Biochemist: The target is a CheW-like domain-containing protein from Virgisporangium.

Target sequence: MTVGGQALVFRADSHLAAIGVEHVTEVLRPLPVEHLAGVPPYIRGLCVLRGRPVPVVDVGLLLGGRRAPGDGRFVGVRTGPQTAALCVDTVVGIRDLPMDLLHDLSSVTGSPACTAVGAIGREPLLLLEAGRVVPDSVWDALEEAGPDG

Starting minibinder: MKIEIYEKDGKNYLKVEIDDVDSFLEAFKKAKELKEENGKIVKEYELDGDEDLRILDKDSIKEIKEKDIKDYDITIGLYGGNDLFAVSFKRR

This is the structural model for those sequences.
Amino acid sequence: MTVGGQALVFRADSHLAAIGVEHVTEVLRPLPVEHLAGVPPYIRGLCVLRGRPVPVVDVGLLLGGRRAPGDGRFVGVRTGPQTAALCVDTVVGIRDLPMDLLHDLSSVTGSPACTAVGAIGREPLLLLEAGRVVPDSVWDALEEAGPDG
Amino acid sequence: MKIEIYEKDGKNYLKVEIDDVDSFLEAFKKAKELKEENGKIVKEYELDGDEDLRILDKDSIKEIKEKDIKDYDITIGLYGGNDLFAVSFKRR
Repeated sequence: MTVGGQALVFRADSHLAAIGVEHVTEVLRPLPVEHLAGVPPYIRGLCVLRGRPVPVVDVGLLLGGRRAPGDGRFVGVRTGPQTAALCVDTVVGIRDLPMDLLHDLSSVTGSPACTAVGAIGREPLLLLEAGRVVPDSVWDALEEAGPDG
Repeated sequence: MKIEIYEKDGKNYLKVEIDDVDSFLEAFKKAKELKEENGKIVKEYELDGDEDLRILDKDSIKEIKEKDIKDYDITIGLYGGNDLFAVSFKRR
């Protein structure tokens, strides 16, 4: 169930973070990233995921930390009709996160992508909203580049 | 095709000889049947550091190609209460 549901848990810089498993398509090794100008610094560029160019999100930078060293993992995520890749340091696995342990922190965090906080054991966990990890302006720029049209 | 259910660390896994797309699709069909009979079997999944993971459903299963199967040990987790399956790909 999405309420109190299951999430993929991963680490980026000093943060433990998660995203609902219904938005996750895959966990894979890092792919080559082509730099993209005119985007926020936490957008590393584009990679080709299953034949499609997708934006790559540096989760460490997204959460206000350090740039990823580049030898971690990529997590494919779907946001409506669109797909992005999260660049993270390590992936822990899938956990059942009870909703009653999640607190809305969207107004407190510096990142609009982090909408709640929970915990695993004694470690705080930041819940990312899949629809907020890539800004609309980045999606708009990719639409203007277009498919082979 | 030989299909077994085994328990490891309190979690149930489907063990199947998977060496091509056809055997993968048969294994996935069996996993779906077992999940419907038993509901949720695996609540949590621990990702090993050297394995890839795909979250598959009835539609995305069609994206699996021979290159995704060759040289991998594949485990289908009987996971979740919805139509999602966590499939592990560990390179041999």

Structural biologist: All the structures and binding effects we discuss are inferred by computation, not measured.

Biochemist: What do the binder edits G49D and G77F do?

Structural biologist: The modelled interface improves, and this variant becomes the reference, our best design so far. Loop residue 49 keeps its backbone hydrogen bond to target R73 and adds one to target R29. Binder V42 and K43 gain backbone bonds to target Q6, and binder E44 bonds to the backbone of target D96, though binder Y45 stops resting against target I94. Position 77 has no lasting target contact before or after, and neither edit can be credited alone.

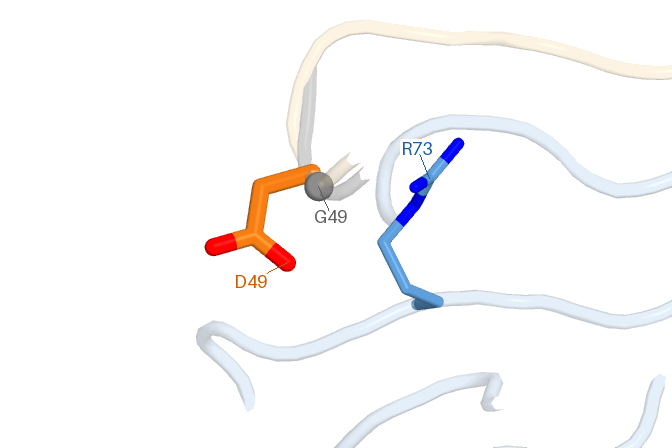
G49D beside target R73, with the old side chain gray, the new one orange and the target blue. Each close-up shows one of several predicted models, with close polar atoms joined by dashes; the text goes by what most predictions agree on, which may be fewer bonds.

Biochemist: How about E44Y with I55S?

Structural biologist: That pair is far inferior by the score. In the reference, binder E44 lies against target R95 and bonds to D96, while binder I55 covers target V21, V24 and T25. The variant has no reliable placement on the target, so I can only infer that disturbing those contacts is costly.

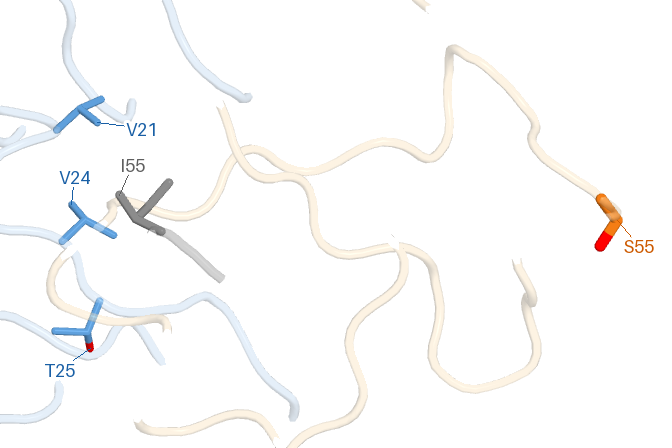
I55S overlaid on the reference pose, near target V21, V24 and T25.

Biochemist: And D52Y together with E63H?

Structural biologist: They are expected to hurt badly, and no dependable complex emerges. Binder D52 forms a salt bridge with target R73, and binder E63 forms one with target R50. Removing both negative charges probably suits this arginine-rich surface poorly.

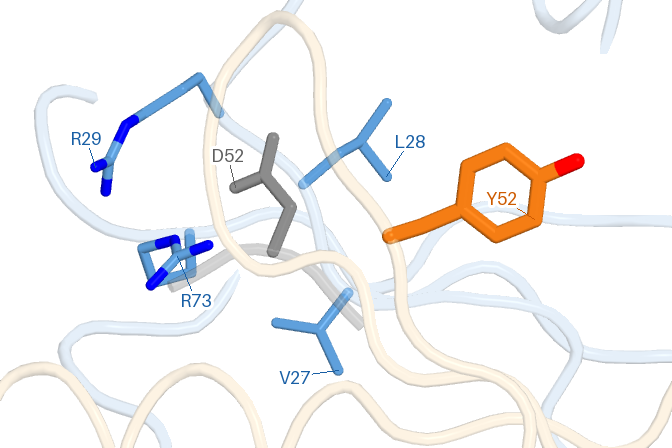
D52Y overlaid on the reference pose, with target V27, L28, R29 and R73.

Biochemist: What happens with K43Y, E46V and L47I?

Structural biologist: The modelled interface deteriorates sharply, leaving the binder's position uncertain. Binder K43 bonds to target Q6 through its backbone, E46 pairs with target R95, and L47 sits against target V27 and V91. Valine cannot keep the salt bridge, and two adjacent side chains that branch near the backbone may distort the loop.

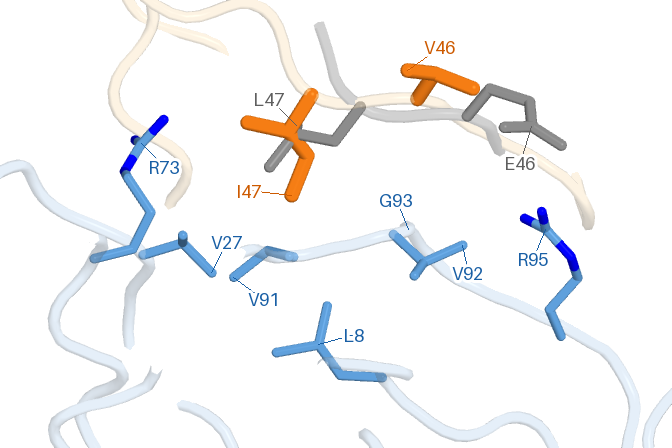
L47I and E46V, with target residues including V27, V91, V92 and R95.

Biochemist: What about E44W, E46F and L53K?

Structural biologist: By the score, this variant is greatly inferior, with no trustworthy arrangement to inspect. Both binder glutamates beside target R95 become aromatic, and L53, which touches target V27 and pairs with its backbone, becomes charged. Losing either the charge complement or the nonpolar contact could be responsible.

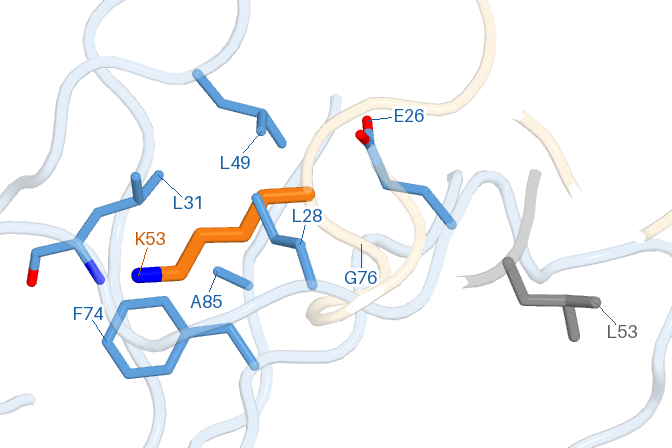
L53K overlaid on the reference pose, with target residues including E26 and L28.

Biochemist: Suppose the edits are D49A, L53D and R54G.

Structural biologist: They are expected to hurt severely, and the binder finds no clear position. D49 bonds to target R29 and R73 through its backbone, which alanine could in principle still do. However, L53D puts a charge by target V27, and R54G removes a salt bridge to target E26 and may loosen the binder strand.

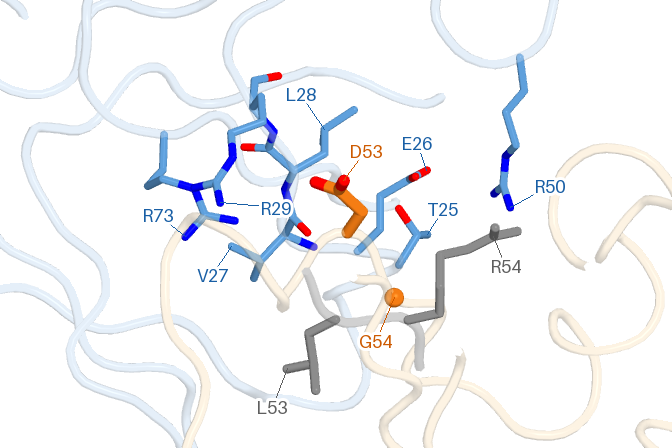
L53D and R54G overlaid on the reference pose, around target E26, V27 and R50.

Biochemist: How do E44I, E46W and L47F fare?

Structural biologist: The modelled interface deteriorates greatly, and the new contacts cannot be read reliably. Again the binder gives up both acids beside target R95, while a ring replaces the leucine against target V27 and V91. With these changes bundled, I cannot say whether the ring itself is a problem.

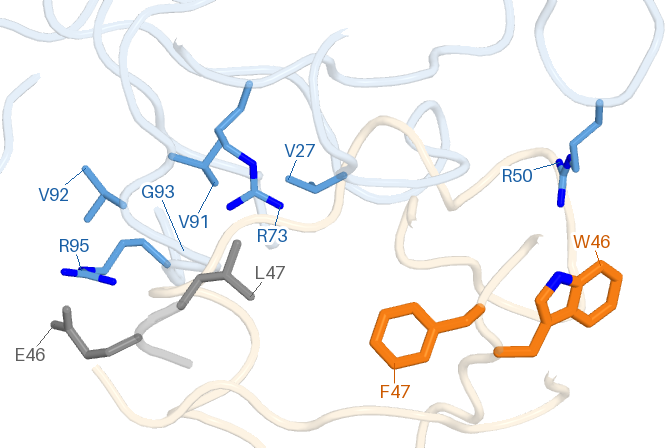
L47F and E46W overlaid on the reference pose, near target V27, V91 and R95.

Biochemist: What comes of E51P and R54E?

Structural biologist: A variant far inferior by the score, with no well-defined complex. Binder E51 makes a backbone bond to target R73, and proline may constrain that loop unfavorably. Binder R54 lies against target E26 and R50, so reversing its charge could ease repulsion from R50, but it would also turn the E26 salt bridge into a meeting of two acids.

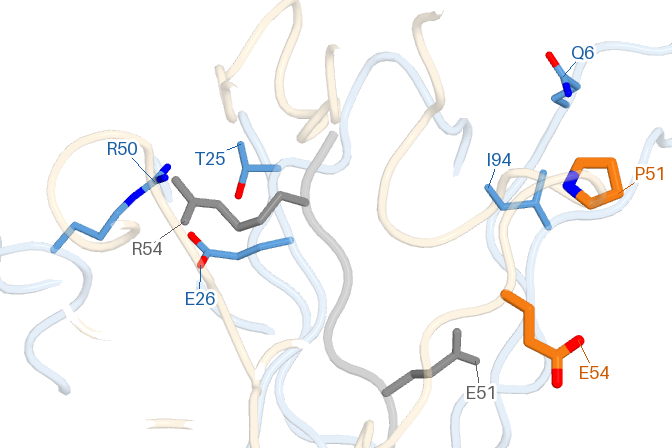
R54E and E51P overlaid on the reference pose, with target residues including T25, E26 and R50.

Biochemist: And L47Y with A86L?

Structural biologist: These are expected to help, and both enter the reference. Y47 keeps leucine's contacts with target V27 and V91 and its backbone pairing with target V92, and adds a hydrogen bond to target R73. Tyrosine seems suited to a nonpolar patch with a polar rim. L86 rests against target I94, which alanine only grazed.

Elsewhere, binder Y45 regains its packing against target I94. Binder D49 gains a salt bridge to target R73 as binder E51 and D52 lose their links to it, and I55 loses its packing with target T25. The two edits' shares remain unresolved.

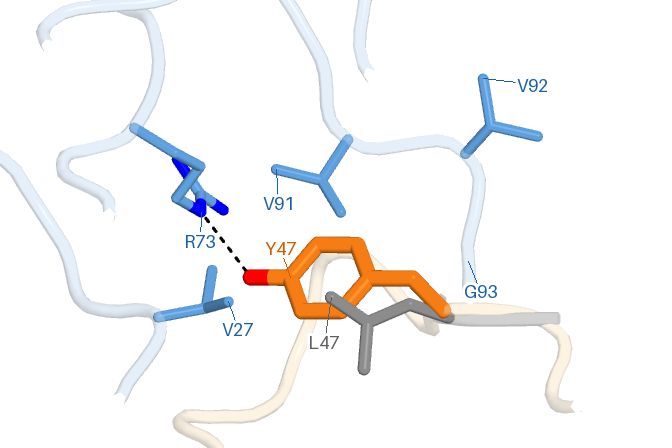
L47Y among target V27, R73, V91, V92 and G93.

Biochemist: What do T75I and G80L do?

Structural biologist: They make the design much inferior by the score. Neither original residue has a persistent target contact. The variant sits differently, with I75 pairing with the backbone of target V27 and L80 making no lasting contact. The old contacts do not explain that shift.

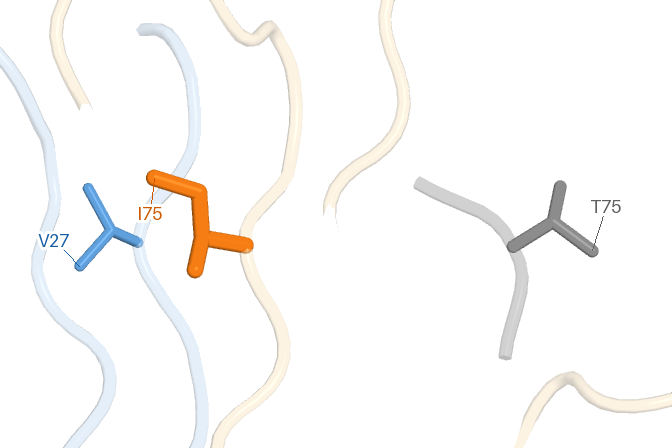
T75I near target V27, with the reference binder overlaid on the variant's pose.

Biochemist: How about R54T and D68W?

Structural biologist: The modelled interface deteriorates drastically, and no convincing placement remains. In the current reference, binder R54 lies along target E26 and R50, and binder D68 forms a salt bridge with R50. Threonine has less reach and tryptophan has no charge, so those losses may outweigh any relief from repulsion between the arginines.

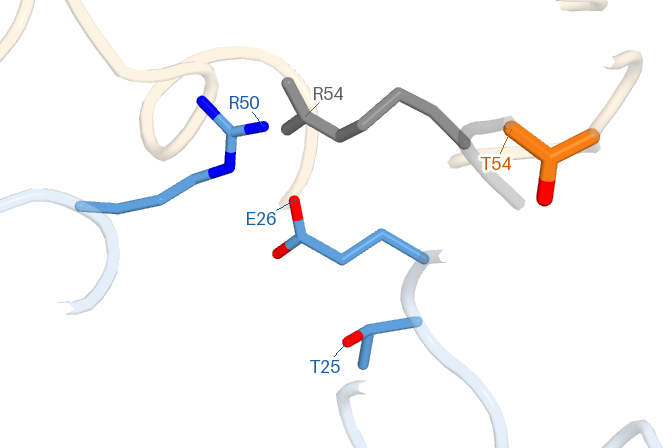
R54T overlaid on the reference pose, beside target T25, E26 and R50.

Biochemist: What is predicted for K43N, D49Q and I55S?

Structural biologist: They are expected to hurt, so the reference stays. N43 keeps the backbone bond to target Q6. Q49 keeps the one to target R73 and reaches the backbone of target V91, but loses the R73 salt bridge and the bond to target R29. S55 preserves backbone pairing with target T25, trading nonpolar contacts with target V21 and V24 for a bond to V24's backbone and packing against T25. Binder D68 also loses its bridge to target R50. The new polar bonds apparently fail to repay these losses.

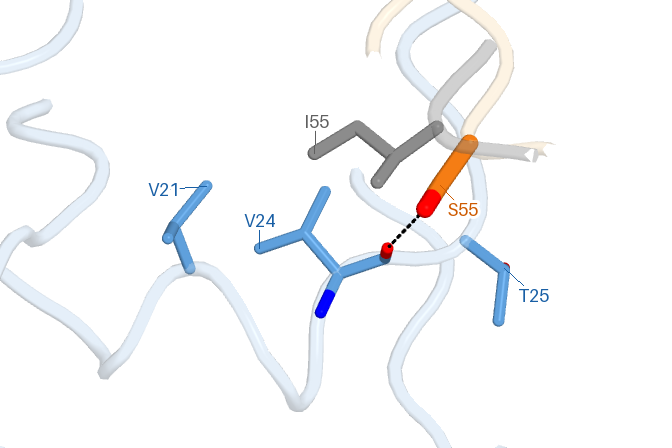
I55S beside target V21, V24 and T25.

Biochemist: And I18V, D52E and K67E?

Structural biologist: This variant is superior by the score, and all three edits carry forward. Like the aspartate, E52 touches target L28, but it adds a salt bridge to target R29 and a hydrogen bond to that residue's backbone. Glutamate's extra methylene plausibly supplies the reach. Binder positions 18 and 67 have no sustained target contact before or after, so D52E is the most visible explanation, though it is not tested alone.

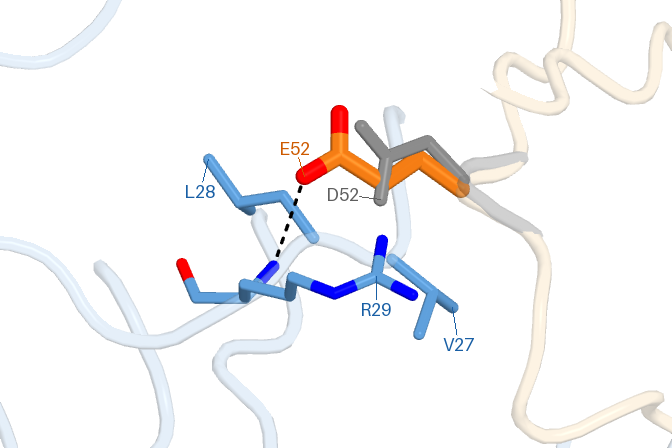
D52E alongside target V27, L28 and R29.

Biochemist: What happens with Y45N and E46N?

Structural biologist: The pair is expected to hurt greatly, and the complex becomes too uncertain to interpret. Binder Y45 lies against target I94 and makes backbone bonds with I94 and R95, while binder E46 pairs with R95's charge. Asparagines offer neither the broad ring nor the negative charge, which probably undermines this stretch.

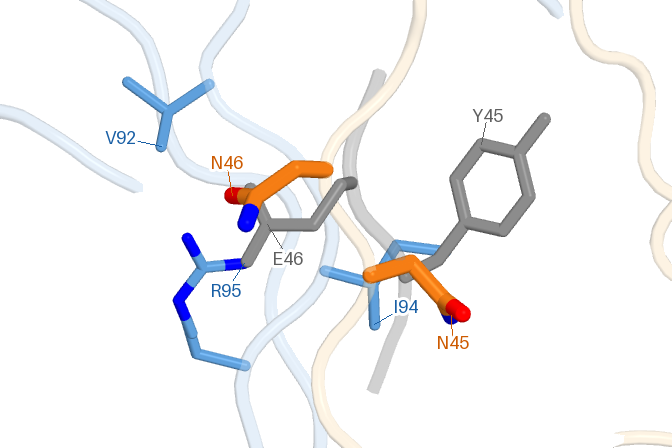
Y45N and E46N overlaid on the reference pose, with target V92, I94 and R95.

Biochemist: How does Y45I do with L53E?

Structural biologist: It is far inferior by the score, without a credible placement. Isoleucine stays nonpolar but may not cover target I94 as the ring does, and glutamate brings charge to where leucine meets target V27. Every charged replacement of binder L53 fares badly, although always alongside other edits.

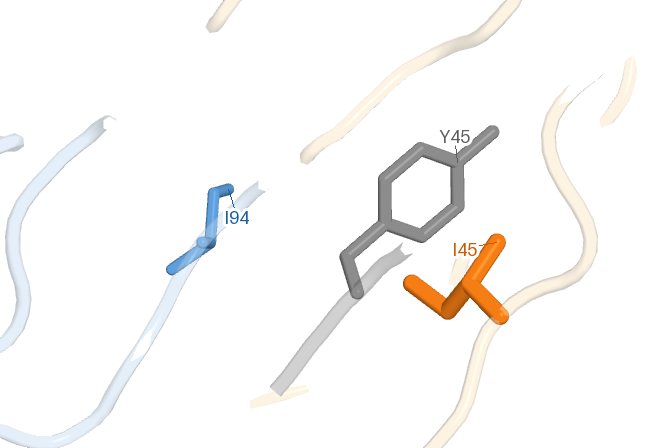
Y45I overlaid on the reference pose, next to target I94.

Biochemist: What about L25K and G80L?

Structural biologist: The variant is about level by the score, and neither edit is kept. Binder position 25 has no regular target contact either way, and L80 loses glycine's faint touch on target Q6. Binder R54 gains a salt bridge with target E26 while binder Y79 slips off target I94, changes that may offset each other. Since G80L is tolerated here, T75I looks the likelier cause of the earlier shift in pose.

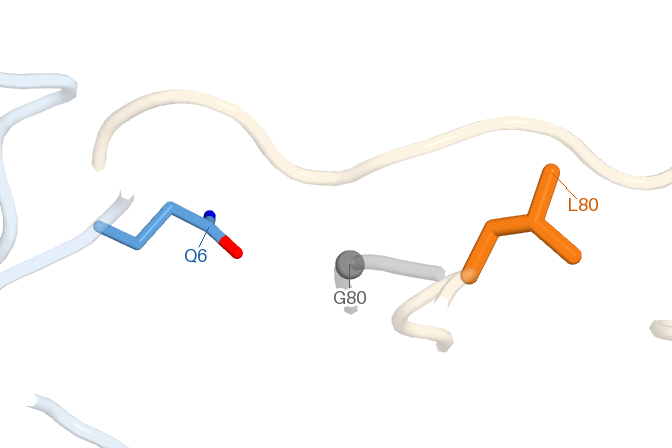
G80L near target Q6.

Biochemist: Which design comes out best overall?

Structural biologist: The one carrying I18V, L47Y, G49D, D52E, K67E, G77F and A86L. It is far superior to the start by the score, and its interface is confidently predicted.

Final sequence: MKIEIYEKDGKNYLKVEVDDVDSFLEAFKKAKELKEENGKIVKEYEYDDDEELRILDKDSIKEIKEEDIKDYDITIFLYGGNDLFLVSFKRR

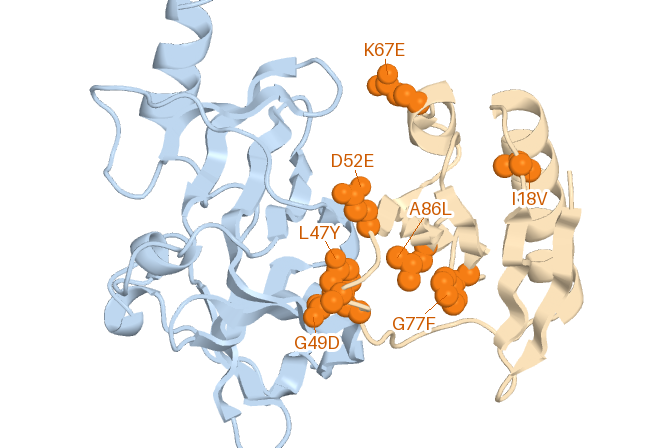
The whole final complex, with the target pale blue, the binder pale orange and side chains that differ from the start as orange spheres.

Biochemist: So what does this target want from a binder?

Structural biologist: The predictions favor backbone pairing along two target strands: binder 45 and 47 with target I94 and V92, and binder 53 and 55 with target V27 and T25. They favor substantial nonpolar or aromatic side chains around those bonds, with Y45, Y79 and L86 against target I94, L53 against target V27, and I55 against target V24. Tyrosine at 47 both covers target V27 and V91 and bonds to target R73.

Around that core, they favor acids that reach the target's arginines: binder E44 and E46 at R95, E52 at R29 and D68 at R50. Binder D49 holds target R73 through its backbone, and the long R54 lies along target E26. Because the edits come in groups, the cautions are inferences: avoid stripping those acids, shortening or reversing the charge of R54, putting a charge at 53, or placing small polar side chains at 45 and 55.